# Side-chain replacements in a minibinder against a Xenorhabdus AMP-binding protein

Target, an AMP-binding protein from Xenorhabdus (possibly a single domain): TLTYRQLNQRANQLAAVIRQYSLQADTPIALYLDRSLEMVISMLAVLKAGGAYVPISPAYPAERVQFMLADTAAPCVVTQQRHLTTLTEYAQALAEPPILLAADNPAITKNQPVENPVSINKPADL

Starting minibinder, 66 residues: GPEREEFEEELRKDHDAQLRFFGRRFPGDSGLRFRYARDVREFFSEVLEIILEVVDFSDFDADFLN

The two are predicted to dock like this:
Amino acid sequence: TLTYRQLNQRANQLAAVIRQYSLQADTPIALYLDRSLEMVISMLAVLKAGGAYVPISPAYPAERVQFMLADTAAPCVVTQQRHLTTLTEYAQALAEPPILLAADNPAITKNQPVENPVSINKPADL
Amino acid sequence: GPEREEFEEELRKDHDAQLRFFGRRFPGDSGLRFRYARDVREFFSEVLEIILEVVDFSDFDADFLN
């Protein structure tokens, strides 16, 4: 289990990382995640960063995943370490490969702020 | 409890806004819009199940999105 405070802090840290690659409100951020706590953390992180999340199931066939990555043109994909090799291969076919962020790797978030980020947009702008 | 329900209500407002975003982004392709919307709904349902299973709201603070 995880307390609400721990969940919120992890989401805040990931949101800070996402904002390094996306400064525009409603920027699509792909979520390529198996069922896990990372799904909750990552959804919150995208919302806190002011983006719009685009779920892409790892169970989808490669052609569908590749289409969705190209069609959404997300600057970031939030994923898990076990999917990094697969996503790196898919990204090779893209004109502008996204940044891959493994939500289960504490090294990418450990030094980021735990406080709620300042809002970029309001939900009504979506 | 009421804390979890409040948290989930705020998430549902953002979920509804997220669905409207995809409607505006893909206006000329109803099939593609439907697929993205279905994916968002399925993802959100799974997130709610995980929250119920693993999140302890004893220290909940309603100011989590601002």

The binder's two helices lay across a largely nonpolar site that included target M39, V40, M43, L44 and L47 on a helix and target A52 to P55 on a strand. Charged target R35, R64 and D71 bordered this surface, and the binder's C-terminal loop ran past target Y4. No design was made or assayed, and all structures and binding outcomes are computed predictions.

Each trial was built on and compared with the template, the best design up to that point. Residues belong to the binder unless marked "target".

## The two helices and their connecting loop

Trial 1 introduced F26L and I50F, and the binder was predicted to grip the target less well. In the connecting loop, F26 had rested against target D71, whereas L26 found no stable partner. On helix 2, F50 kept target R35, S36 and V40 but exchanged target M39 for target L37. A rigid ring may have fitted less well than isoleucine, although either replacement could have caused the loss.

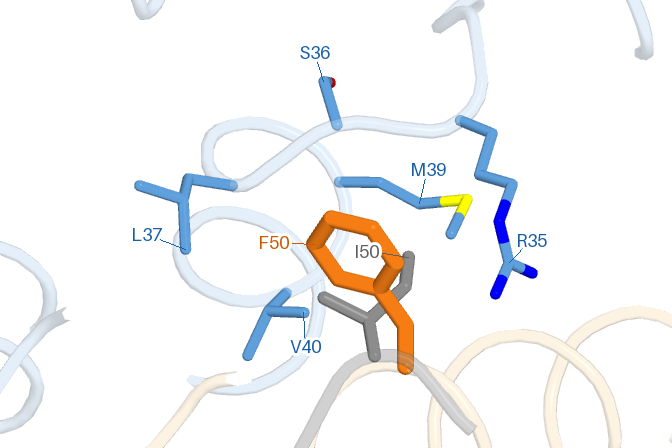
I50F beside target R35, S36, L37, M39 and V40, with the old side chain gray, the new one orange and target residues blue. The close-ups each come from a single predicted structure, whose polar contacts are dashed; the text goes by what most predictions agree on, which may be fewer bonds.

In trial 2, the predicted effect of Q18I, V40L and V54K on binding was positive. I18, on helix 1, gave up glutamine's hydrogen bond to the backbone of target Y53 but stayed against target A52 and Y53. On helix 2, L40 kept target Y53 and P55, while K54 retained the backbone hydrogen bond to target L2 and also reached target L37. Added nonpolar contact plausibly helped, and all three replacements entered the template.

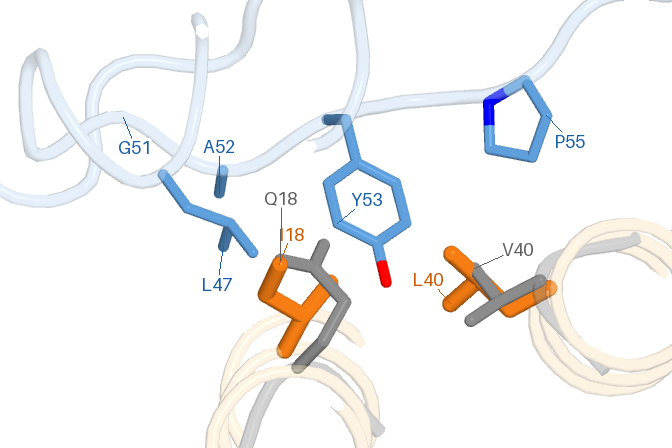
Q18I and V40L with target L47, G51, A52, Y53 and P55.

Swapped into the template in trial 3, D14E and R35F boosted predicted binding. E14 lay against target L47, as aspartate had. On helix 2, R35 had placed a positive charge near target R64, which the neutral F35 only grazed. Relief of this repulsion was a likely contribution, though it was not tested alone. Both replacements were carried forward.

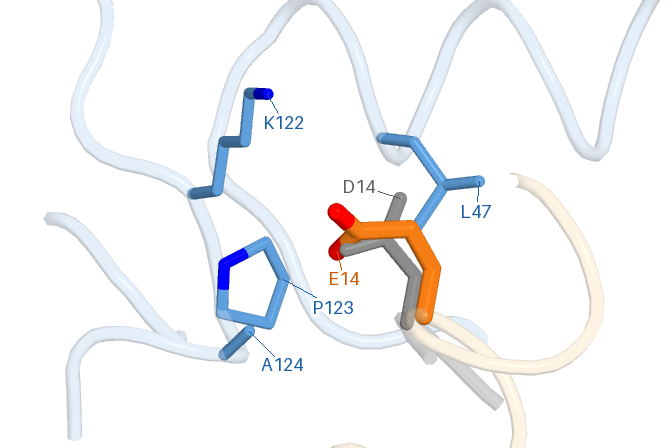
D14E with target L47, K122, P123 and A124.

For F7Y, F26N and F44L in trial 4, the computed binding outcome was a large loss. Y7, near the start of helix 1, kept target Y4 and L44 but not target L7. N26 lost a faint contact with target D71, and L44 scarcely reached target M43, against which F44 had packed. The binder also shifted on the target, perhaps because an added hydroxyl and a smaller side chain disturbed the nonpolar packing.

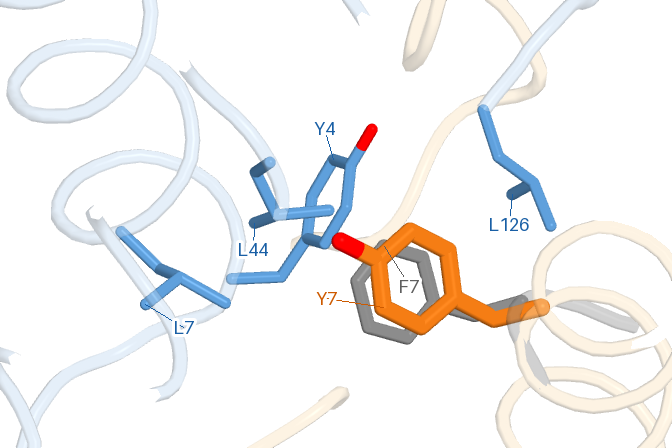
F7Y with target Y4, L7, L44 and L126.

In trial 5, I18M, R24V and E46Y brought essentially no change in predicted engagement of the target. M18 covered the same strand residues as isoleucine, and position 24 had no lasting contact before or after. Y46 still lay against target R35 and M39 without glutamate's salt bridge to that arginine, suggesting that the bridge was dispensable. The template was retained.

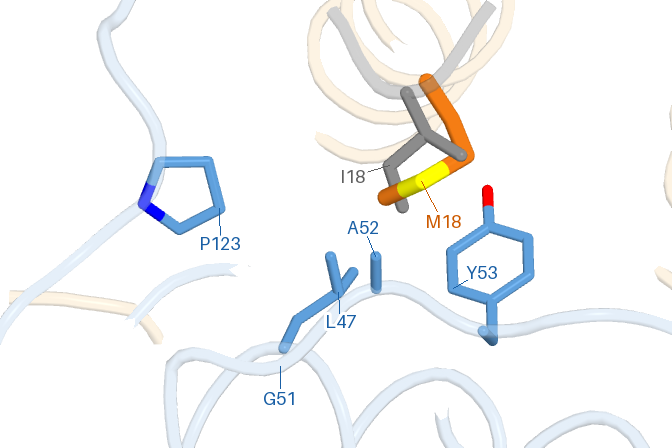
I18M with target L47, G51, A52, Y53 and P123.

## The nonpolar face around target M43

L11E and H15Q, in trial 6, rendered the binder far less potent in predicted binding. L11 had packed against target M43 and H15 had brushed target Y53, but neither new residue held a contact. F7, one helical turn from position 11, also lost target Y4, L7 and L44. A carboxylate facing this nonpolar surface probably loosened that end of helix 1.

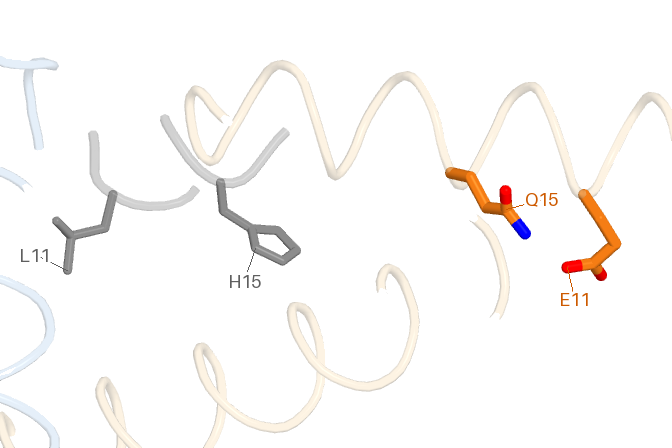
L11E and H15Q, with the old binder laid onto the new pose and no target residue near enough to draw.

With L11A, E14D and F44M in trial 7, the modelled grip on the target was much worse. D14 kept target L47, and M44 kept target M43 while adding target Y53. A11, however, no longer reached target M43, and F7 lost target L7. Together with trial 6, this suggested that position 11 needed nonpolar bulk and not merely the absence of charge, although neither trial changed it alone.

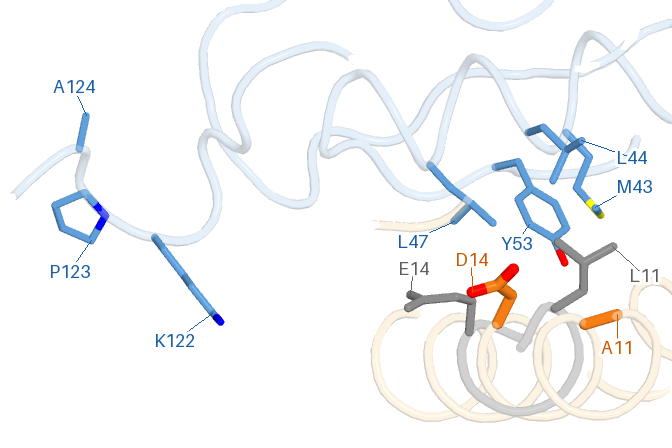
E14D and L11A with target M43, L44, L47, Y53 and K122 to A124.

The computed effect of F7W and I50D on binding in trial 8 was negative. W7 hydrogen-bonded to target Y4 but left target L7 and L44. D50 formed a salt bridge with target R35, yet abandoned isoleucine's contacts with target S36, L37, M39 and V40, and both E46 and E53 lost their bridges to that arginine. The new polar interactions apparently did not repay the lost packing.

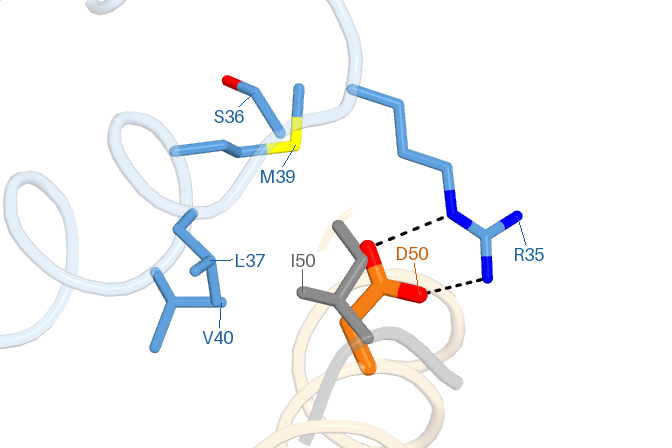
I50D with target R35, S36, L37, M39 and V40.

Placed in the template in trial 9, F26Y and F43L strengthened predicted binding. F26 had only skimmed target D71, whereas Y26 packed against it and formed a hydrogen bond, as a hydroxyl can with a carboxylate. The smaller L43, on helix 2, kept target M39, Y53 and P55 but released target L31 and M43. Elsewhere, H15 hydrogen-bonded to target Y53, I18 reached target L47 and F35 met target M68. This design became the template.

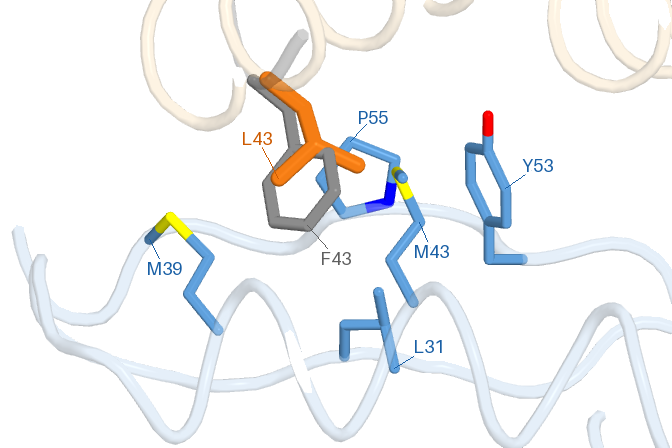
F43L with target L31, M39, M43, Y53 and P55.

## The helix ends and the central strand

In trial 10, the predicted binding outcome for F7H, E53Y and K54E was a loss. H7 hydrogen-bonded to target Y4 but left target L44. At the end of helix 2, Y53 forfeited the salt bridge to target R35, and E54 kept its backbone bond to target L2 but lost target L37. The effects could not be separated, but like tyrosine and tryptophan, histidine appeared to cover the nonpolar patch at position 7 less fully than phenylalanine.

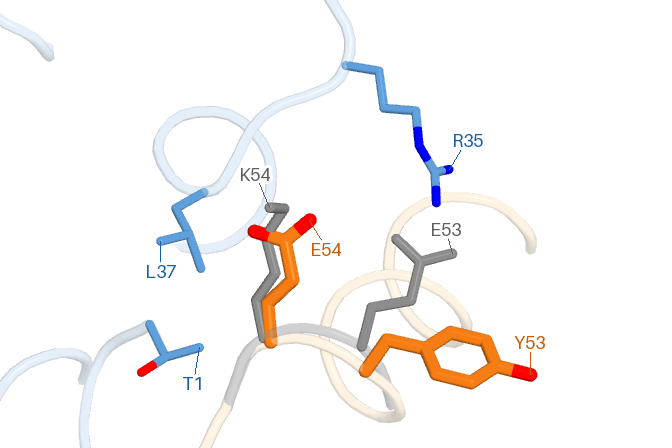
K54E and E53Y with target T1, R35 and L37.

The outcome of I18L, F22V and R25Q in trial 11 was no appreciable change in modelled engagement. L18 held target A52 and Y53 but not target L47. V22 lost target V54, and Q25 lost arginine's hydrogen bonds to the backbone of target D71 and T72. These contacts at the end of helix 1 seemed to contribute little, and the template stood.

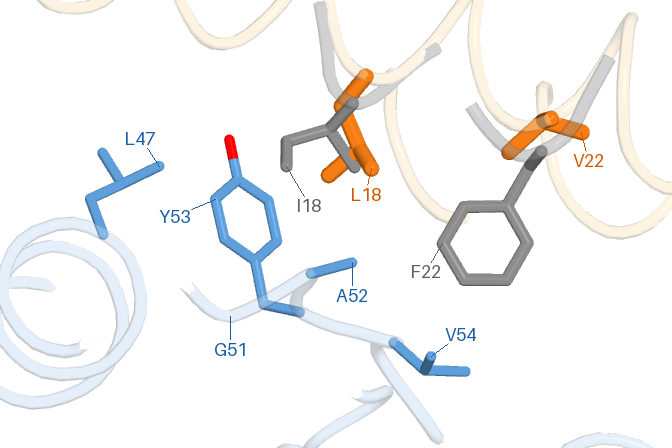
I18L and F22V with target L47, G51, A52, Y53 and V54.

K54R and F60L, in trial 12, left the binder neither more nor less potent in predicted binding. R54 reproduced lysine's contacts with target L2 and L37, as might be expected of another long, basic side chain. In the C-terminal loop, L60 still packed against target Y4. The backbone hydrogen bonds from D61 and D63 to the target disappeared without evident cost.

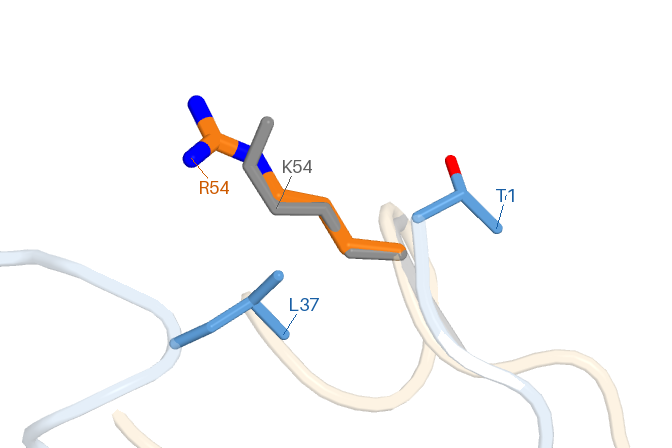
K54R with target T1 and L37.

## Helix 2 and the charged border

With L43F and E49Y in trial 13, the binder was predicted to hold the target about as well as the template did. The restored F43 regained target L31 and M43, while Y49 rested against target R35 in place of a salt bridge. The tolerance of either residue at position 43 hinted that Y26 mattered more in trial 9, although the accompanying E49Y left this uncertain.

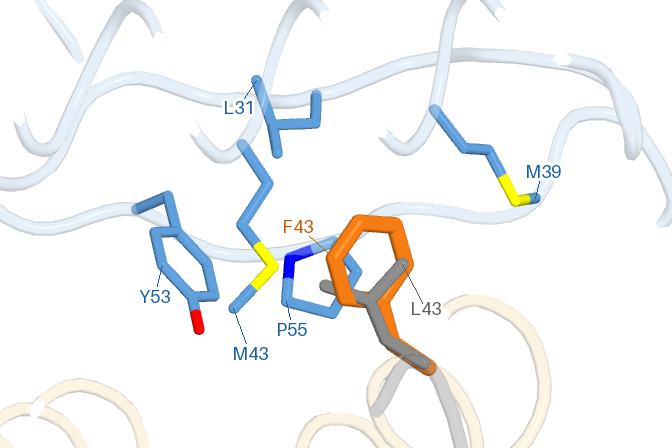
L43F with target L31, M39, M43, Y53 and P55.

In trial 14, the modelled effect of Y36L and E46D on binding was neutral. L36 retained target V54 but gave up target M68 and T72 and tyrosine's hydrogen bond to target D71. The shorter D46 kept the salt bridge with target R35 but no longer packed against it or target M39. The contacts did not explain why so much could be shed.

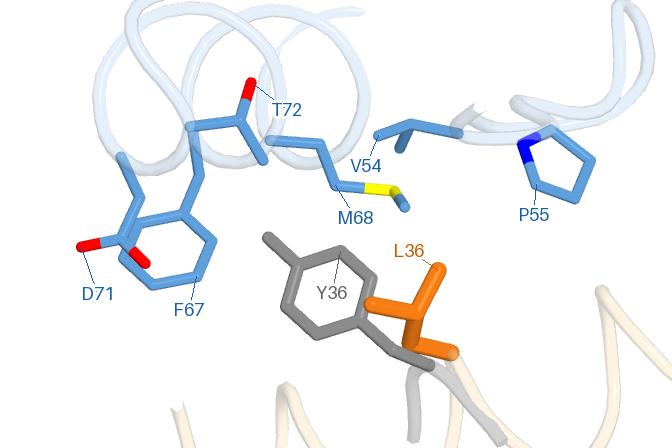
Y36L with target V54, P55, F67, M68, D71 and T72.

Introduced in trial 15, I18M, I50L and D63A did not noticeably alter predicted binding. M18 lost target L47, and A63 preserved the hydrogen bond to target N116, which used only the backbone. L50 kept all of isoleucine's partners except target L37. Given the earlier results with phenylalanine and aspartate, position 50 appeared to suit a medium-sized aliphatic side chain.

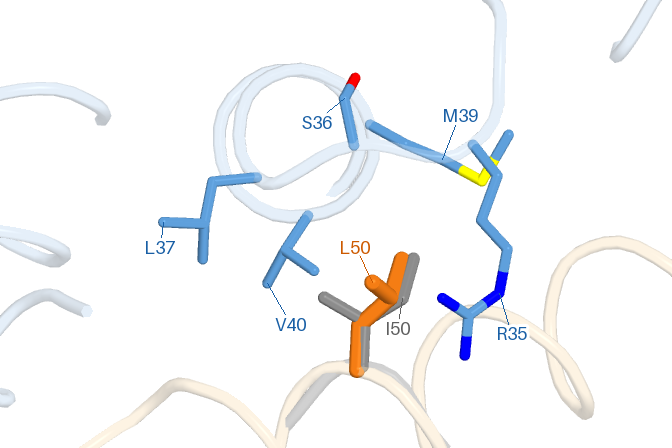
I50L with target R35, S36, L37, M39 and V40.

## The C-terminal loop and the middle of helix 2

For F57E and L65Q in trial 16, the computed result was a loss of binding. F57 had packed against target Y4 and L65 against target K48, and neither polar replacement maintained a contact. The backbone hydrogen bonds from D61 to target Y4 and from F64 to target K48 also vanished. The loop probably relied on nonpolar side chains to stay against the target.

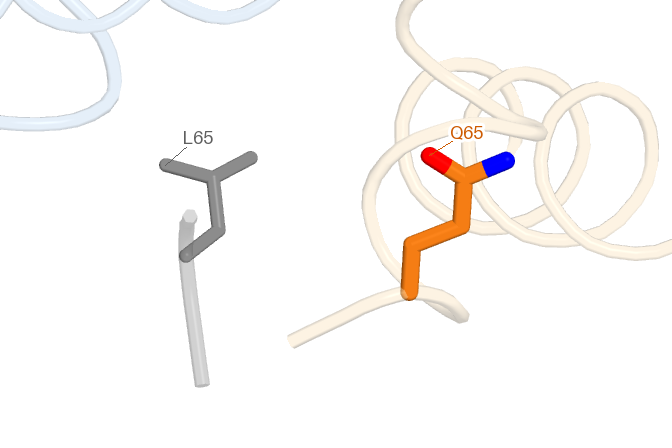
L65Q, with the old binder laid onto the new pose and no target residue near enough to draw.

In trial 17, F35Y, D59S and F64W produced no clear change in predicted engagement. Y35 only brushed target R64 and lost target M68, but remained uncharged. S59 dropped aspartate's hydrogen bonds to target T3, Y4 and R5, while W64 stayed on target Y4 without the backbone bond to target K48. Packing around that tyrosine seemed to matter more than these polar links.

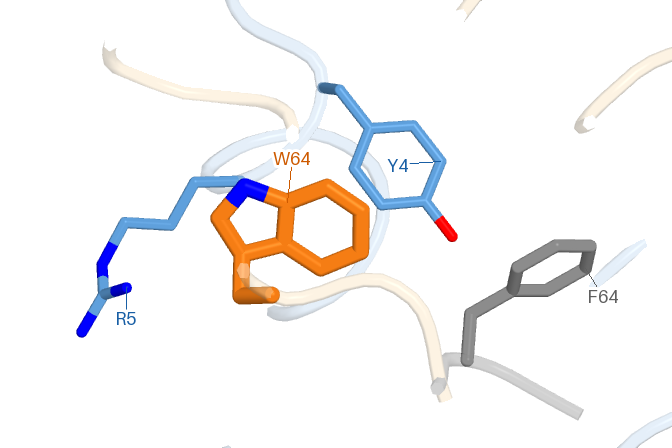
F64W with target Y4 and R5, the old binder laid onto the new pose.

L43A and E49K, in trial 18, left predicted binding potency about the same. A43 kept target P55 but lost target M39 and Y53, and K49 gave up the salt bridge to target R35. L11 also lost target M43. The contacts did not account for this tolerance, and it cautioned against attributing the losses in trials 6 and 7 to that methionine contact alone.

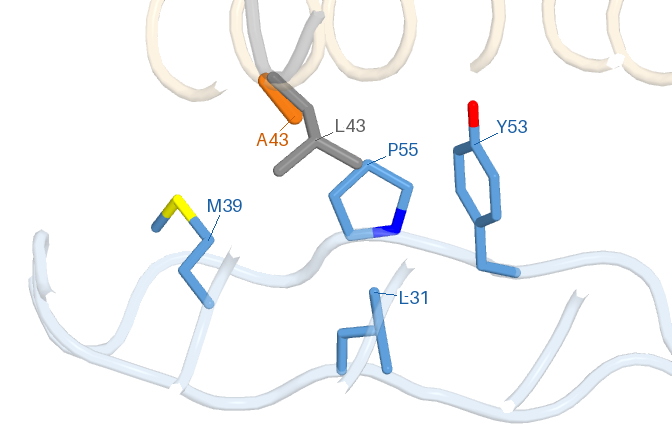
L43A with target L31, M39, Y53 and P55.

With F57N and F60M in trial 19, the predicted grip on the target weakened. M60 still packed against target Y4, but N57 made only marginal contact with it, and D59 lost its hydrogen bond to target T3. Because leucine had been tolerated at position 60 and both polar replacements of F57 accompanied losses, removal of the F57 ring was the likelier cause.

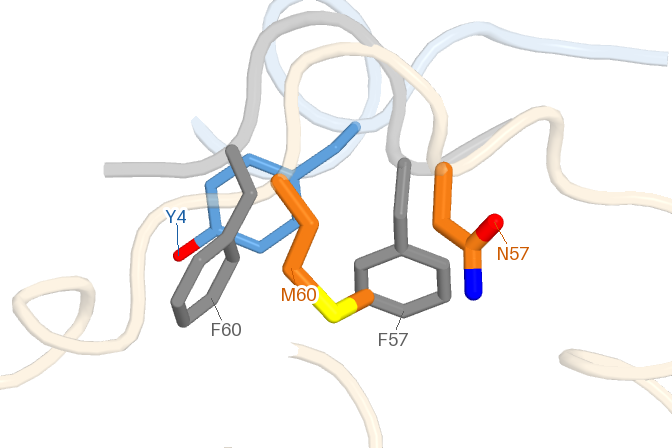
F60M and F57N with target Y4.

## The best design and the preferences of the site

The best design came from trial 9. It carried D14E, Q18I, F26Y, R35F, V40L, F43L and V54K, and was predicted to bind far better than the starting minibinder, with a confidently modelled interface.

Final sequence: GPEREEFEEELRKEHDAILRFFGRRYPGDSGLRFFYARDLRELFSEVLEIILEKVDFSDFDADFLN

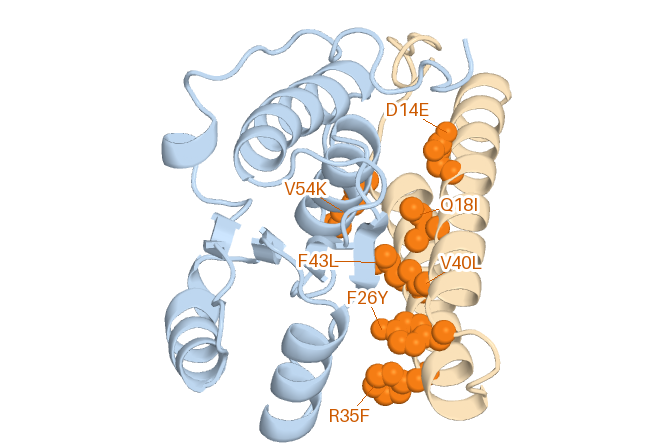
The final complex, with the target pale blue, the binder pale orange and side chains that differ from the start as orange spheres.

The predictions favored an interface carried by nonpolar packing, although every trial combined replacements and each positional preference is therefore an inference. The best-supported anchors were phenylalanine at position 7 against target Y4 and L44, leucine at 11 against target M43 and L44, isoleucine or leucine at 50 against target M39 and V40, and phenylalanine at 57 against target Y4. Also favored were a nonpolar residue at 18 and leucine at 40 over the target strand, tyrosine at 26 facing target D71, an uncharged aromatic at 35 beside target R64, and lysine or arginine at 54 reaching target L37.

Positions 22, 25, 36, 43 and 59 tolerated replacement, and the salt bridges from 46 and 49 to target R35 were each dispensable. The predictions argued against polar or charged side chains at the nonpolar anchors, shrinking L11, other aromatics at 7, an aromatic ring at 50 and, more tentatively, a positive charge at 35.